# An antibody Fv against a DUF4129 domain-containing protein

An arginine sits in a loop of the target, a DUF4129 domain-containing protein from Chloroflexota, with another arginine just before it and an acidic patch just after. An antibody approaching here meets both signs of charge, along with a helical face that mixes nonpolar and charged side chains.

Target sequence: MDKLPPGSGACCLPRVSGITYIQVGERGDSVGMSNLDTVFQQLFALRRRPEDTSDDELVGMARKYNYIPRQPAIEAEYAVALRRAYALFISRQEQ

Starting Fv: VH: QVQLQQSGADLVRPGASVKLSCTASGFTITNYDMHWVKQRPEQGLEWIGRIDPANGNTKYAPKFQDKATLTADTSSNTAYLQLSSLTSEDTAVYYCGRGLHINSWGQGTTLTVSS VL: DIVMTQSQKLMSTSVGDRVSITCKASQIIYTEVAWYQQKPGQSPKPLIYLENTRNTGVPDRFTGSGSGTDFTLTINNVQSDDLADYFCLQYYSLPRTFGAGTKLELK

Every structure described here, and every gain or loss in binding, is a computational estimate rather than a measurement. Binder residues carry H: or L: for the heavy or light chain, and target residues have no prefix. Numbering runs sequentially along each chain and follows no antibody scheme.

The loop arginine is Arg49. In the starting model it forms salt bridges with H:Asp33 and H:Asp52, and the latter also reaches Arg47. H:Arg50 pairs with the acidic patch, Glu51 and Asp52, while L:Arg96 joins it at Glu51. H:Leu100 lies against Pro50, Ala87 and Ile90, and the light chain follows the helical face from Val80 to Ser91. Each variant is built on, and compared with, the best design so far, called the working design.

## CDR-L1, CDR-H3 and the acidic patch

Against the target, L:Thr31Asn makes for a worse predicted binder. The CDR-L1 threonine rests against Arg84, and with asparagine the Fv cannot be placed reliably. Asparagine is still polar but lacks threonine's branching and methyl group, so shape may matter here. The starting Fv remains the working design.

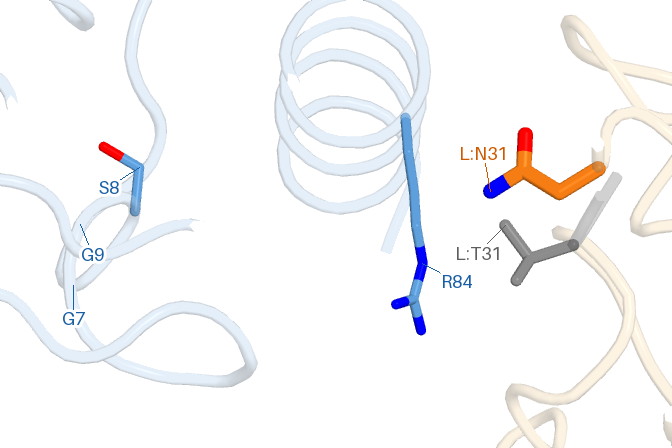
L:Thr31Asn is shown with the old side chain in gray, the new one in orange, and target residues Gly7, Ser8, Gly9 and Arg84 in blue. Only one of the repeated predictions is pictured each time, with dashes for its possible hydrogen bonds; some don't hold up in repeat predictions, and the text doesn't count them.

The binding prediction for H:Gly99Leu is a large loss. This CDR-H3 glycine only grazes Glu94, and the variant yields no trustworthy complex. Glycine fits tight spaces and allows backbone angles that other residues resist, so leucine may crowd or reshape the loop. The glycine stays.

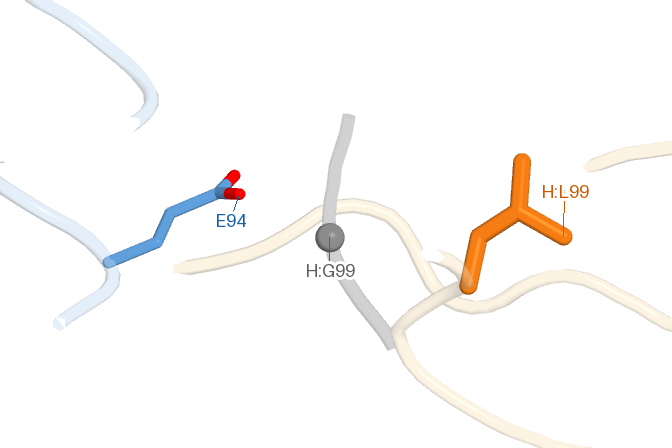
H:Gly99Leu is shown near Glu94, with the variant laid onto the earlier design's pose.

Variant H:Lys59Gly/L:Leu94Ala is predicted to lower affinity and is set aside. Beforehand, H:Lys59 brushes Asp52 and L:Leu94 leans on Glu51; afterward, the binding geometry is uncertain. Both mutations trim side chains beside the acidic patch, and their effects cannot be separated.

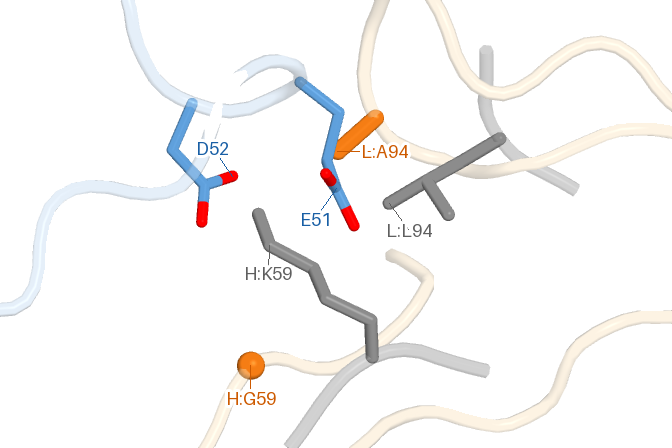
H:Lys59Gly/L:Leu94Ala is shown with Glu51 and Asp52.

Introduced into the working design, L:Ser93Arg tightens predicted binding. The CDR-L3 serine hardly reaches Glu51, while the arginine lies near Arg83, a meeting of like charges that would ordinarily be unfavorable. Elsewhere, L:Leu50 gains packing against Ala87 and L:Tyr92 against Arg83. Packing is lost between H:Ala54 and Arg47, L:Tyr30 and Arg84, and L:Tyr49 and Ser91. The benefit may come from this resettling or from attraction to nearby Glu51 and Asp55, though the contacts do not decide the matter. L:Arg93 is carried forward.

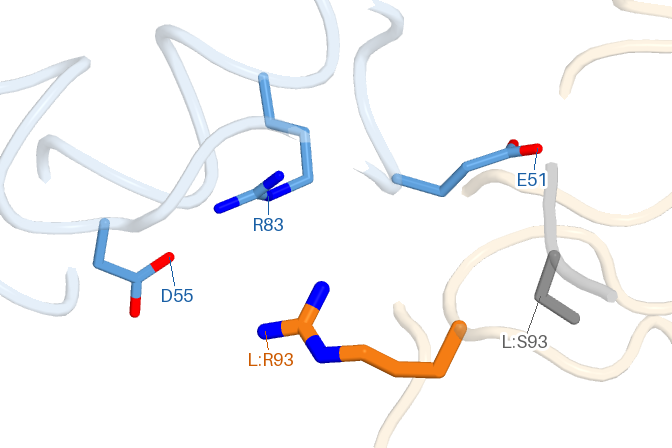
L:Ser93Arg is shown with Glu51, Asp55 and Arg83.

## The arginine loop and the surrounding surface

H:Asp33Asn makes for a far worse binder in the prediction. The CDR-H1 aspartate forms a salt bridge with Arg49, and the variant has no dependable placement. Because asparagine keeps nearly the same size while dropping the charge, the result suggests that the charge itself matters.

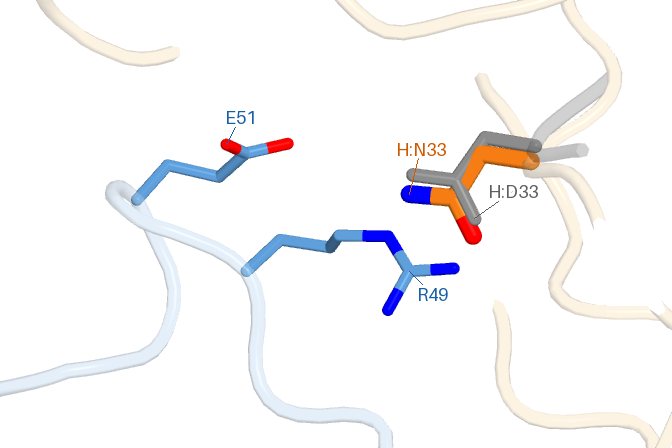
H:Asp33Asn is shown with Arg49 and Glu51.

The computed result for H:Asp52Glu is a large loss of binding. In CDR-H2, the aspartate lies against both Arg47 and Arg49 and forms salt bridges with them. Glutamate holds only Arg49, and new packing of H:Asn55 against Arg47 does not make up the difference. The charge is unchanged, so the extra methylene probably moves the carboxylate away from the spot where the arginines can share it.

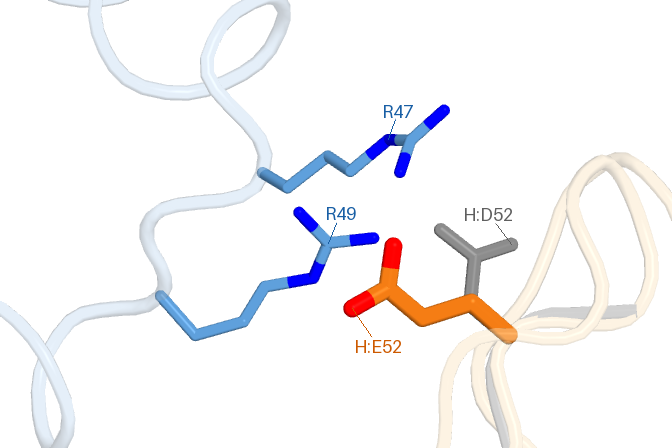
H:Asp52Glu is shown with Arg47 and Arg49, with the old binder laid onto the new pose.

Variant H:Asp33Pro/L:Tyr91Asn is modelled as sharply lowering affinity. It removes the aspartate that pairs with Arg49 and a tyrosine that skims Glu51, and no convincing complex emerges. The lost charge could be explanation enough, but proline's rigid backbone or the missing aromatic ring may add to it.

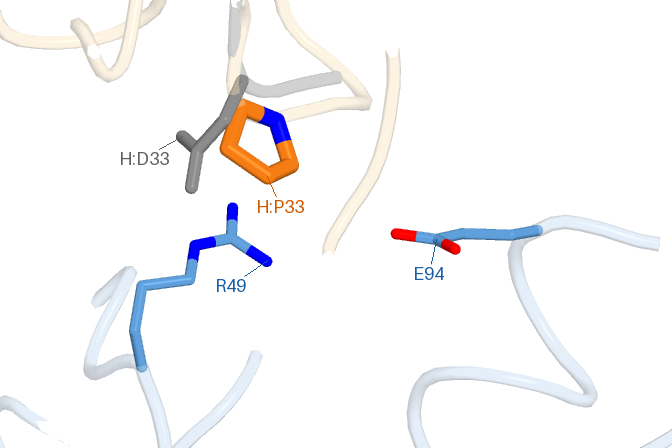
H:Asp33Pro is shown with Arg49 and Glu94.

Placed in the working design, H:Leu100Val greatly loosens predicted binding. The leucine nestles among Pro50, Ala87 and Ile90, and its backbone hydrogen-bonds to Glu94. The valine variant cannot be positioned with confidence. Valine is also nonpolar, but it is shorter and branches closer to the backbone, so it probably cannot span the same patch.

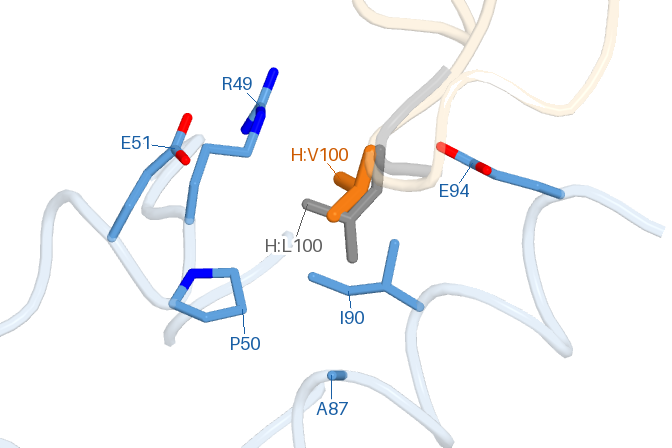
H:Leu100Val is shown with target residues including Pro50, Ala87, Ile90 and Glu94.

H:Asp33Glu is expected to make a far worse binder. Glutamate could in principle keep the salt bridge to Arg49, yet the model finds no reliable arrangement. Taken with the asparagine result, this suggests that the position needs both a negative charge and aspartate's short reach.

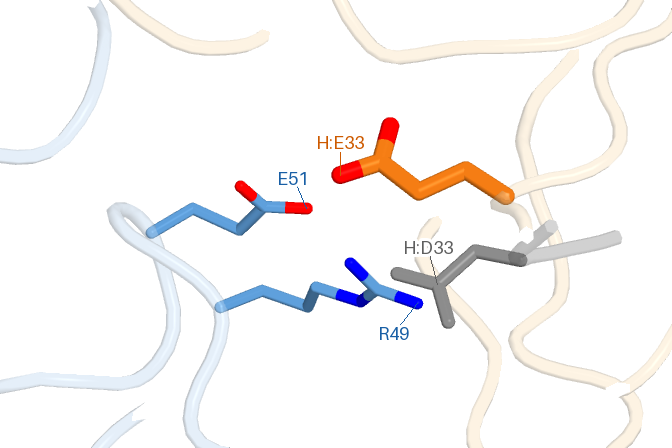
H:Asp33Glu is shown with Arg49 and Glu51.

The binding prediction for L:Tyr30Glu/L:Leu94Gly is a large loss. L:Glu30 keeps the tyrosine's contact with Val80, but L:Gly94 gives up the leucine's packing against Glu51, and H:Arg50 no longer rests on Arg49. Other contacts appear without rescuing the variant: H:Lys59 pairs with Asp52, H:Arg98 hydrogen-bonds to the Glu94 backbone, and L:Tyr49 returns to Ser91. Both variants that shorten L:Leu94 fare worse, which hints that its bulk is useful, although neither changes it alone.

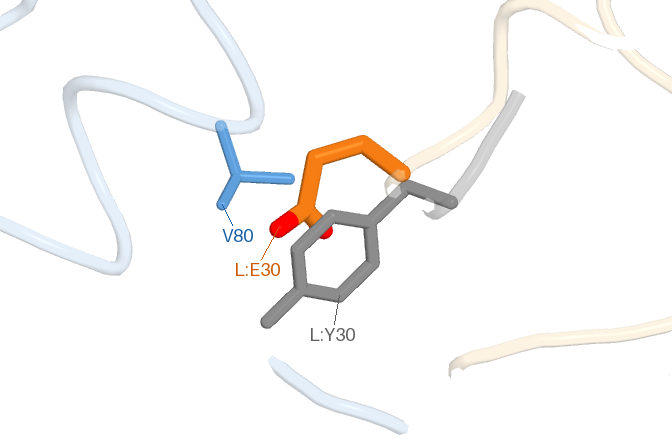
L:Tyr30Glu is shown with Val80.

Variant H:Arg50Gln is predicted to lower affinity steeply. The arginine lies against Arg49 despite their like charges and forms salt bridges with Glu51 and Asp52. With glutamine, the complex is poorly defined. A neutral side chain would ease the repulsion, but pairing with the acidic patch appears to be worth much more.

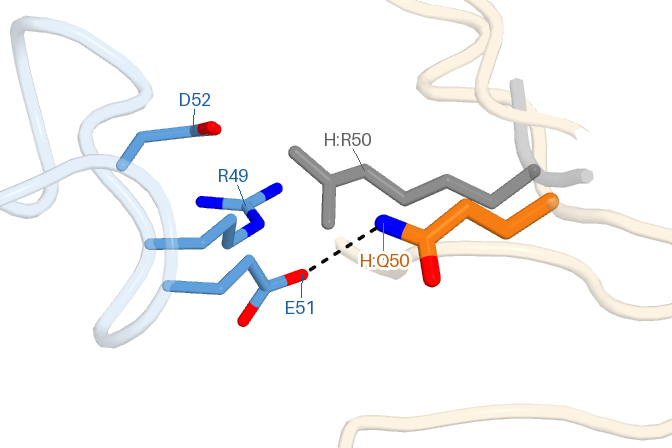
H:Arg50Gln is shown with Arg49, Glu51 and Asp52.

Built into the working design, H:Asn31Leu greatly weakens modelled binding. The asparagine has no lasting contact with the target and the variant has no settled placement, so the contacts do not explain this result. An effect on the shape of CDR-H1, which also carries H:Asp33, is one possibility.

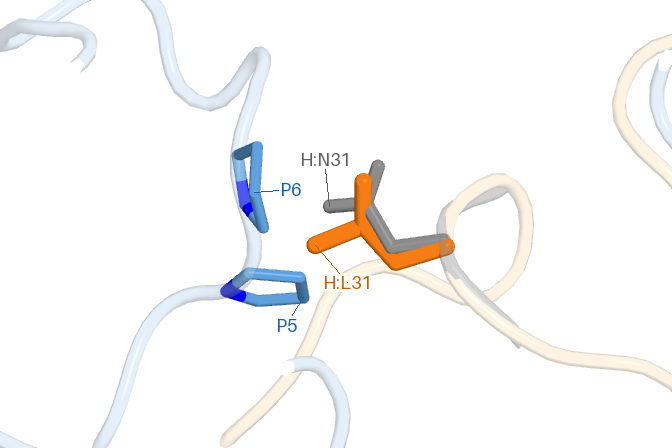
H:Asn31Leu is shown with Pro5 and Pro6, with the variant laid onto the earlier design's pose.

H:Asp33Thr/L:Tyr49Asn makes for a far worse predicted binder. Threonine cannot supply the salt bridge to Arg49, and the framework tyrosine that lightly touches Ser91 and Gln95 is also gone. No reliable complex results. The other mutations of H:Asp33 make its loss the likelier cause, though this pair cannot establish that. The working design still differs from the start only by L:Ser93Arg.

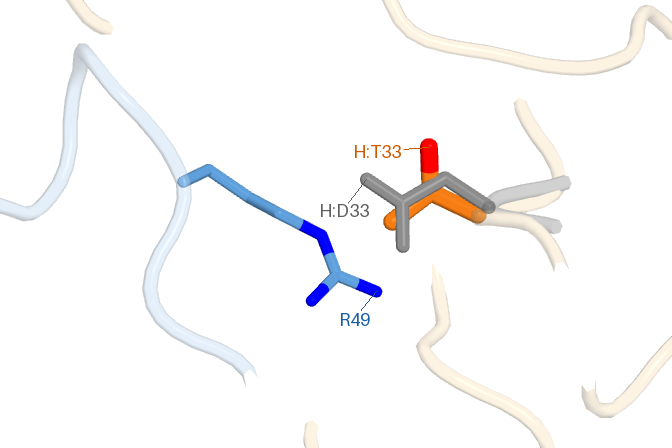
H:Asp33Thr is shown with Arg49, with the variant laid onto the earlier design's pose.

## The helical face around Arg83 and Arg84

The computed result for L:Tyr30Glu/L:Glu32Phe is a large gain in binding. The original L:Glu32 makes only glancing contact with Arg83, Arg84 and Ala87, whereas phenylalanine settles against Pro50, Arg83 and Ala87. L:Glu30 stays against Val80 and adds a salt bridge to Arg83, and L:Thr31 gains a hydrogen bond to Arg84.

In effect, an aromatic ring and an acid trade places within CDR-L1. A ring suits proline, alanine and the long arginine side chain, while the relocated acid can meet the arginine's charged tip. L:Tyr30Glu also appears in an earlier losing pair, where it forms no such bridge, so its value may depend on its neighbors. Neither mutation can take sole credit, and both are carried forward.

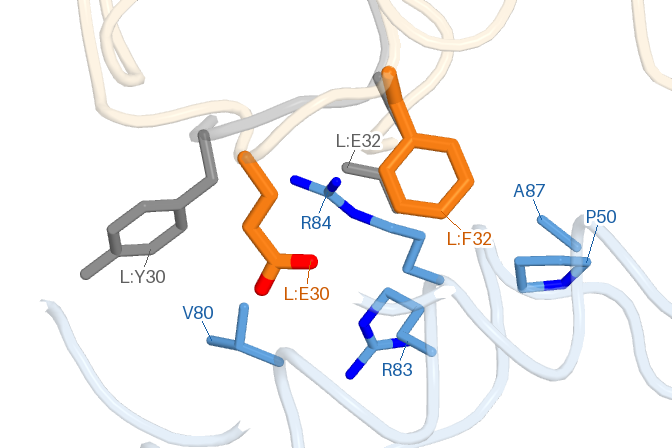
L:Tyr30Glu/L:Glu32Phe is shown with Pro50, Val80, Arg83, Arg84 and Ala87.

Variant L:Phe32Arg is modelled as strongly lowering affinity. It removes the ring that covers Pro50, Arg83 and Ala87, and the Fv's position becomes uncertain. Arginine probably fits this patch poorly while bringing positive charge toward Arg83 and Arg84. The phenylalanine stays.

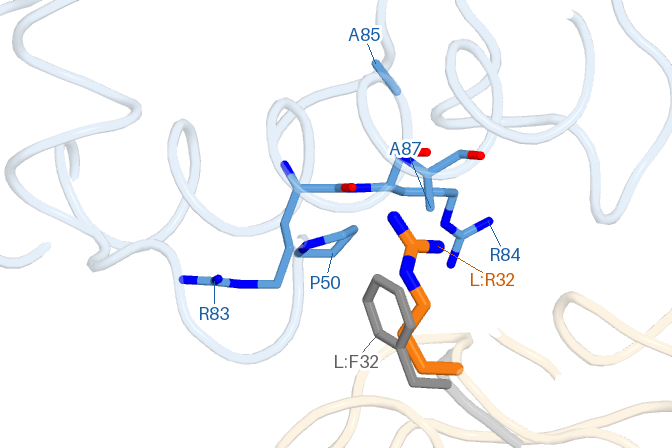
L:Phe32Arg is shown with Pro50, Arg83, Arg84, Ala85 and Ala87, with the variant laid onto the earlier design's pose.

Added to the working design, L:Thr53Ile tightens predicted binding. The CDR-L2 threonine has no persistent target contact, while isoleucine just reaches Gly9, Arg84 and Leu88. A larger nonpolar side chain may cover a little more surface at the rim, although such light contacts make this a tentative explanation. L:Ile53 is carried forward.

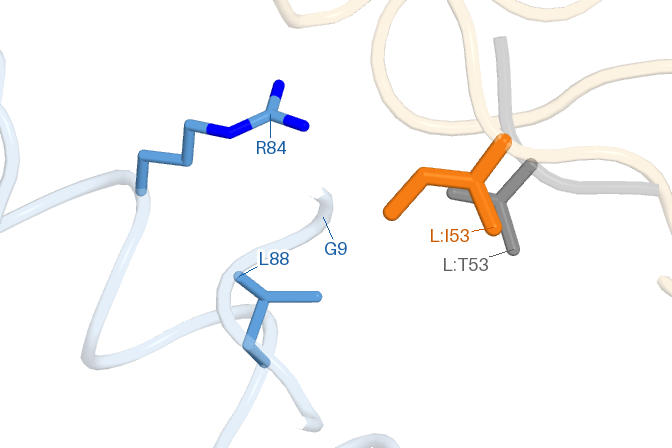
L:Thr53Ile is shown with Gly9, Arg84 and Leu88.

H:Gly99Asp/L:Ile53Thr is expected to make a far worse binder and is not kept. H:Asp99 loses the glycine's faint contact with Glu94, and the restored L:Thr53 only brushes Arg84. The backbone hydrogen bond from H:Leu100 to Glu94 disappears, as does the packing of L:Glu30 against Arg83. Reversing the previous gain probably explains part of the loss. Aspartate may also repel Glu94 or, like leucine before it, disturb a loop that favors glycine.

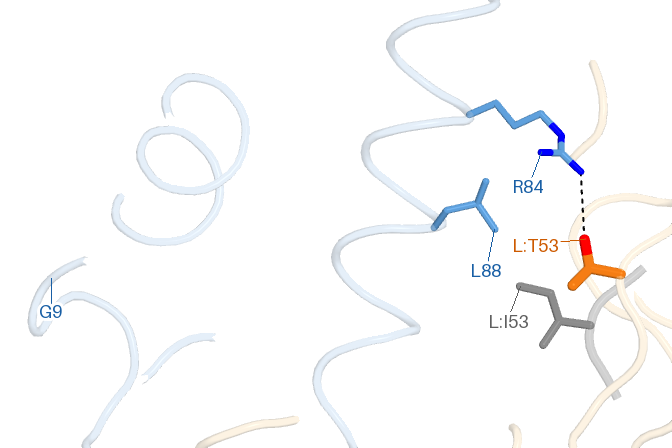
L:Ile53Thr is shown with Gly9, Arg84 and Leu88.

## The interface as a whole

The best design carries L:Tyr30Glu/L:Glu32Phe/L:Thr53Ile/L:Ser93Arg with an unchanged heavy chain. It is predicted to bind far better than the starting Fv, and its interface is modelled with confidence.

Final Fv: VH: QVQLQQSGADLVRPGASVKLSCTASGFTITNYDMHWVKQRPEQGLEWIGRIDPANGNTKYAPKFQDKATLTADTSSNTAYLQLSSLTSEDTAVYYCGRGLHINSWGQGTTLTVSS VL: DIVMTQSQKLMSTSVGDRVSITCKASQIIETFVAWYQQKPGQSPKPLIYLENIRNTGVPDRFTGSGSGTDFTLTINNVQSDDLADYFCLQYYRLPRTFGAGTKLELK

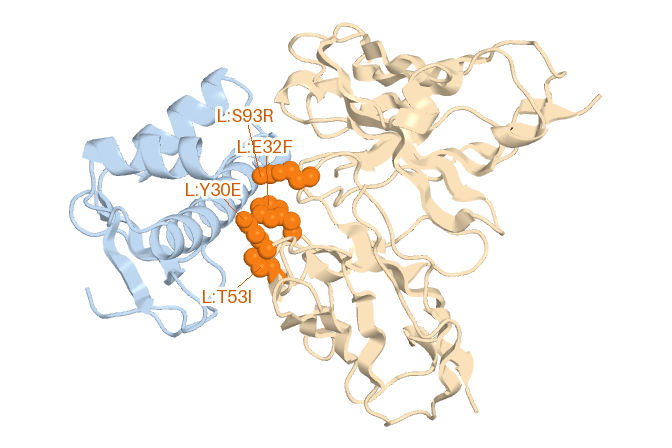
The whole final complex is shown with the target in pale blue, the binder in pale orange, and side chains that differ from the start as orange spheres.

Around Arg49, the predictions favor precisely placed charges: short acids at H:Asp33 and H:Asp52 for the loop arginines, and H:Arg50 for Glu51 and Asp52. L:Arg96 also pairs with Glu51, though no variant tests it. In CDR-H3 they favor the full reach of H:Leu100 across Pro50, Ala87 and Ile90, with H:Gly99 beside it.

Along the helical face, they favor an aromatic L:Phe32 together with an acidic L:Glu30 at Arg83, L:Thr31 at Arg84, and a nonpolar L:Ile53 at the rim. Near the acidic patch they favor the long, basic L:Arg93, which in the final model hydrogen-bonds to the backbone of Glu51 and Thr53, and probably the bulk of L:Leu94.

The predictions argue against neutralizing the heavy chain's salt bridges, lengthening the aspartates that form them, shortening H:Leu100, putting leucine in place of H:Gly99 or H:Asn31, and replacing L:Phe32 with arginine. Even conservative mutations in the heavy chain's central contacts are computed to be costly, and the predicted gains come from fitting the light chain to the surface around them.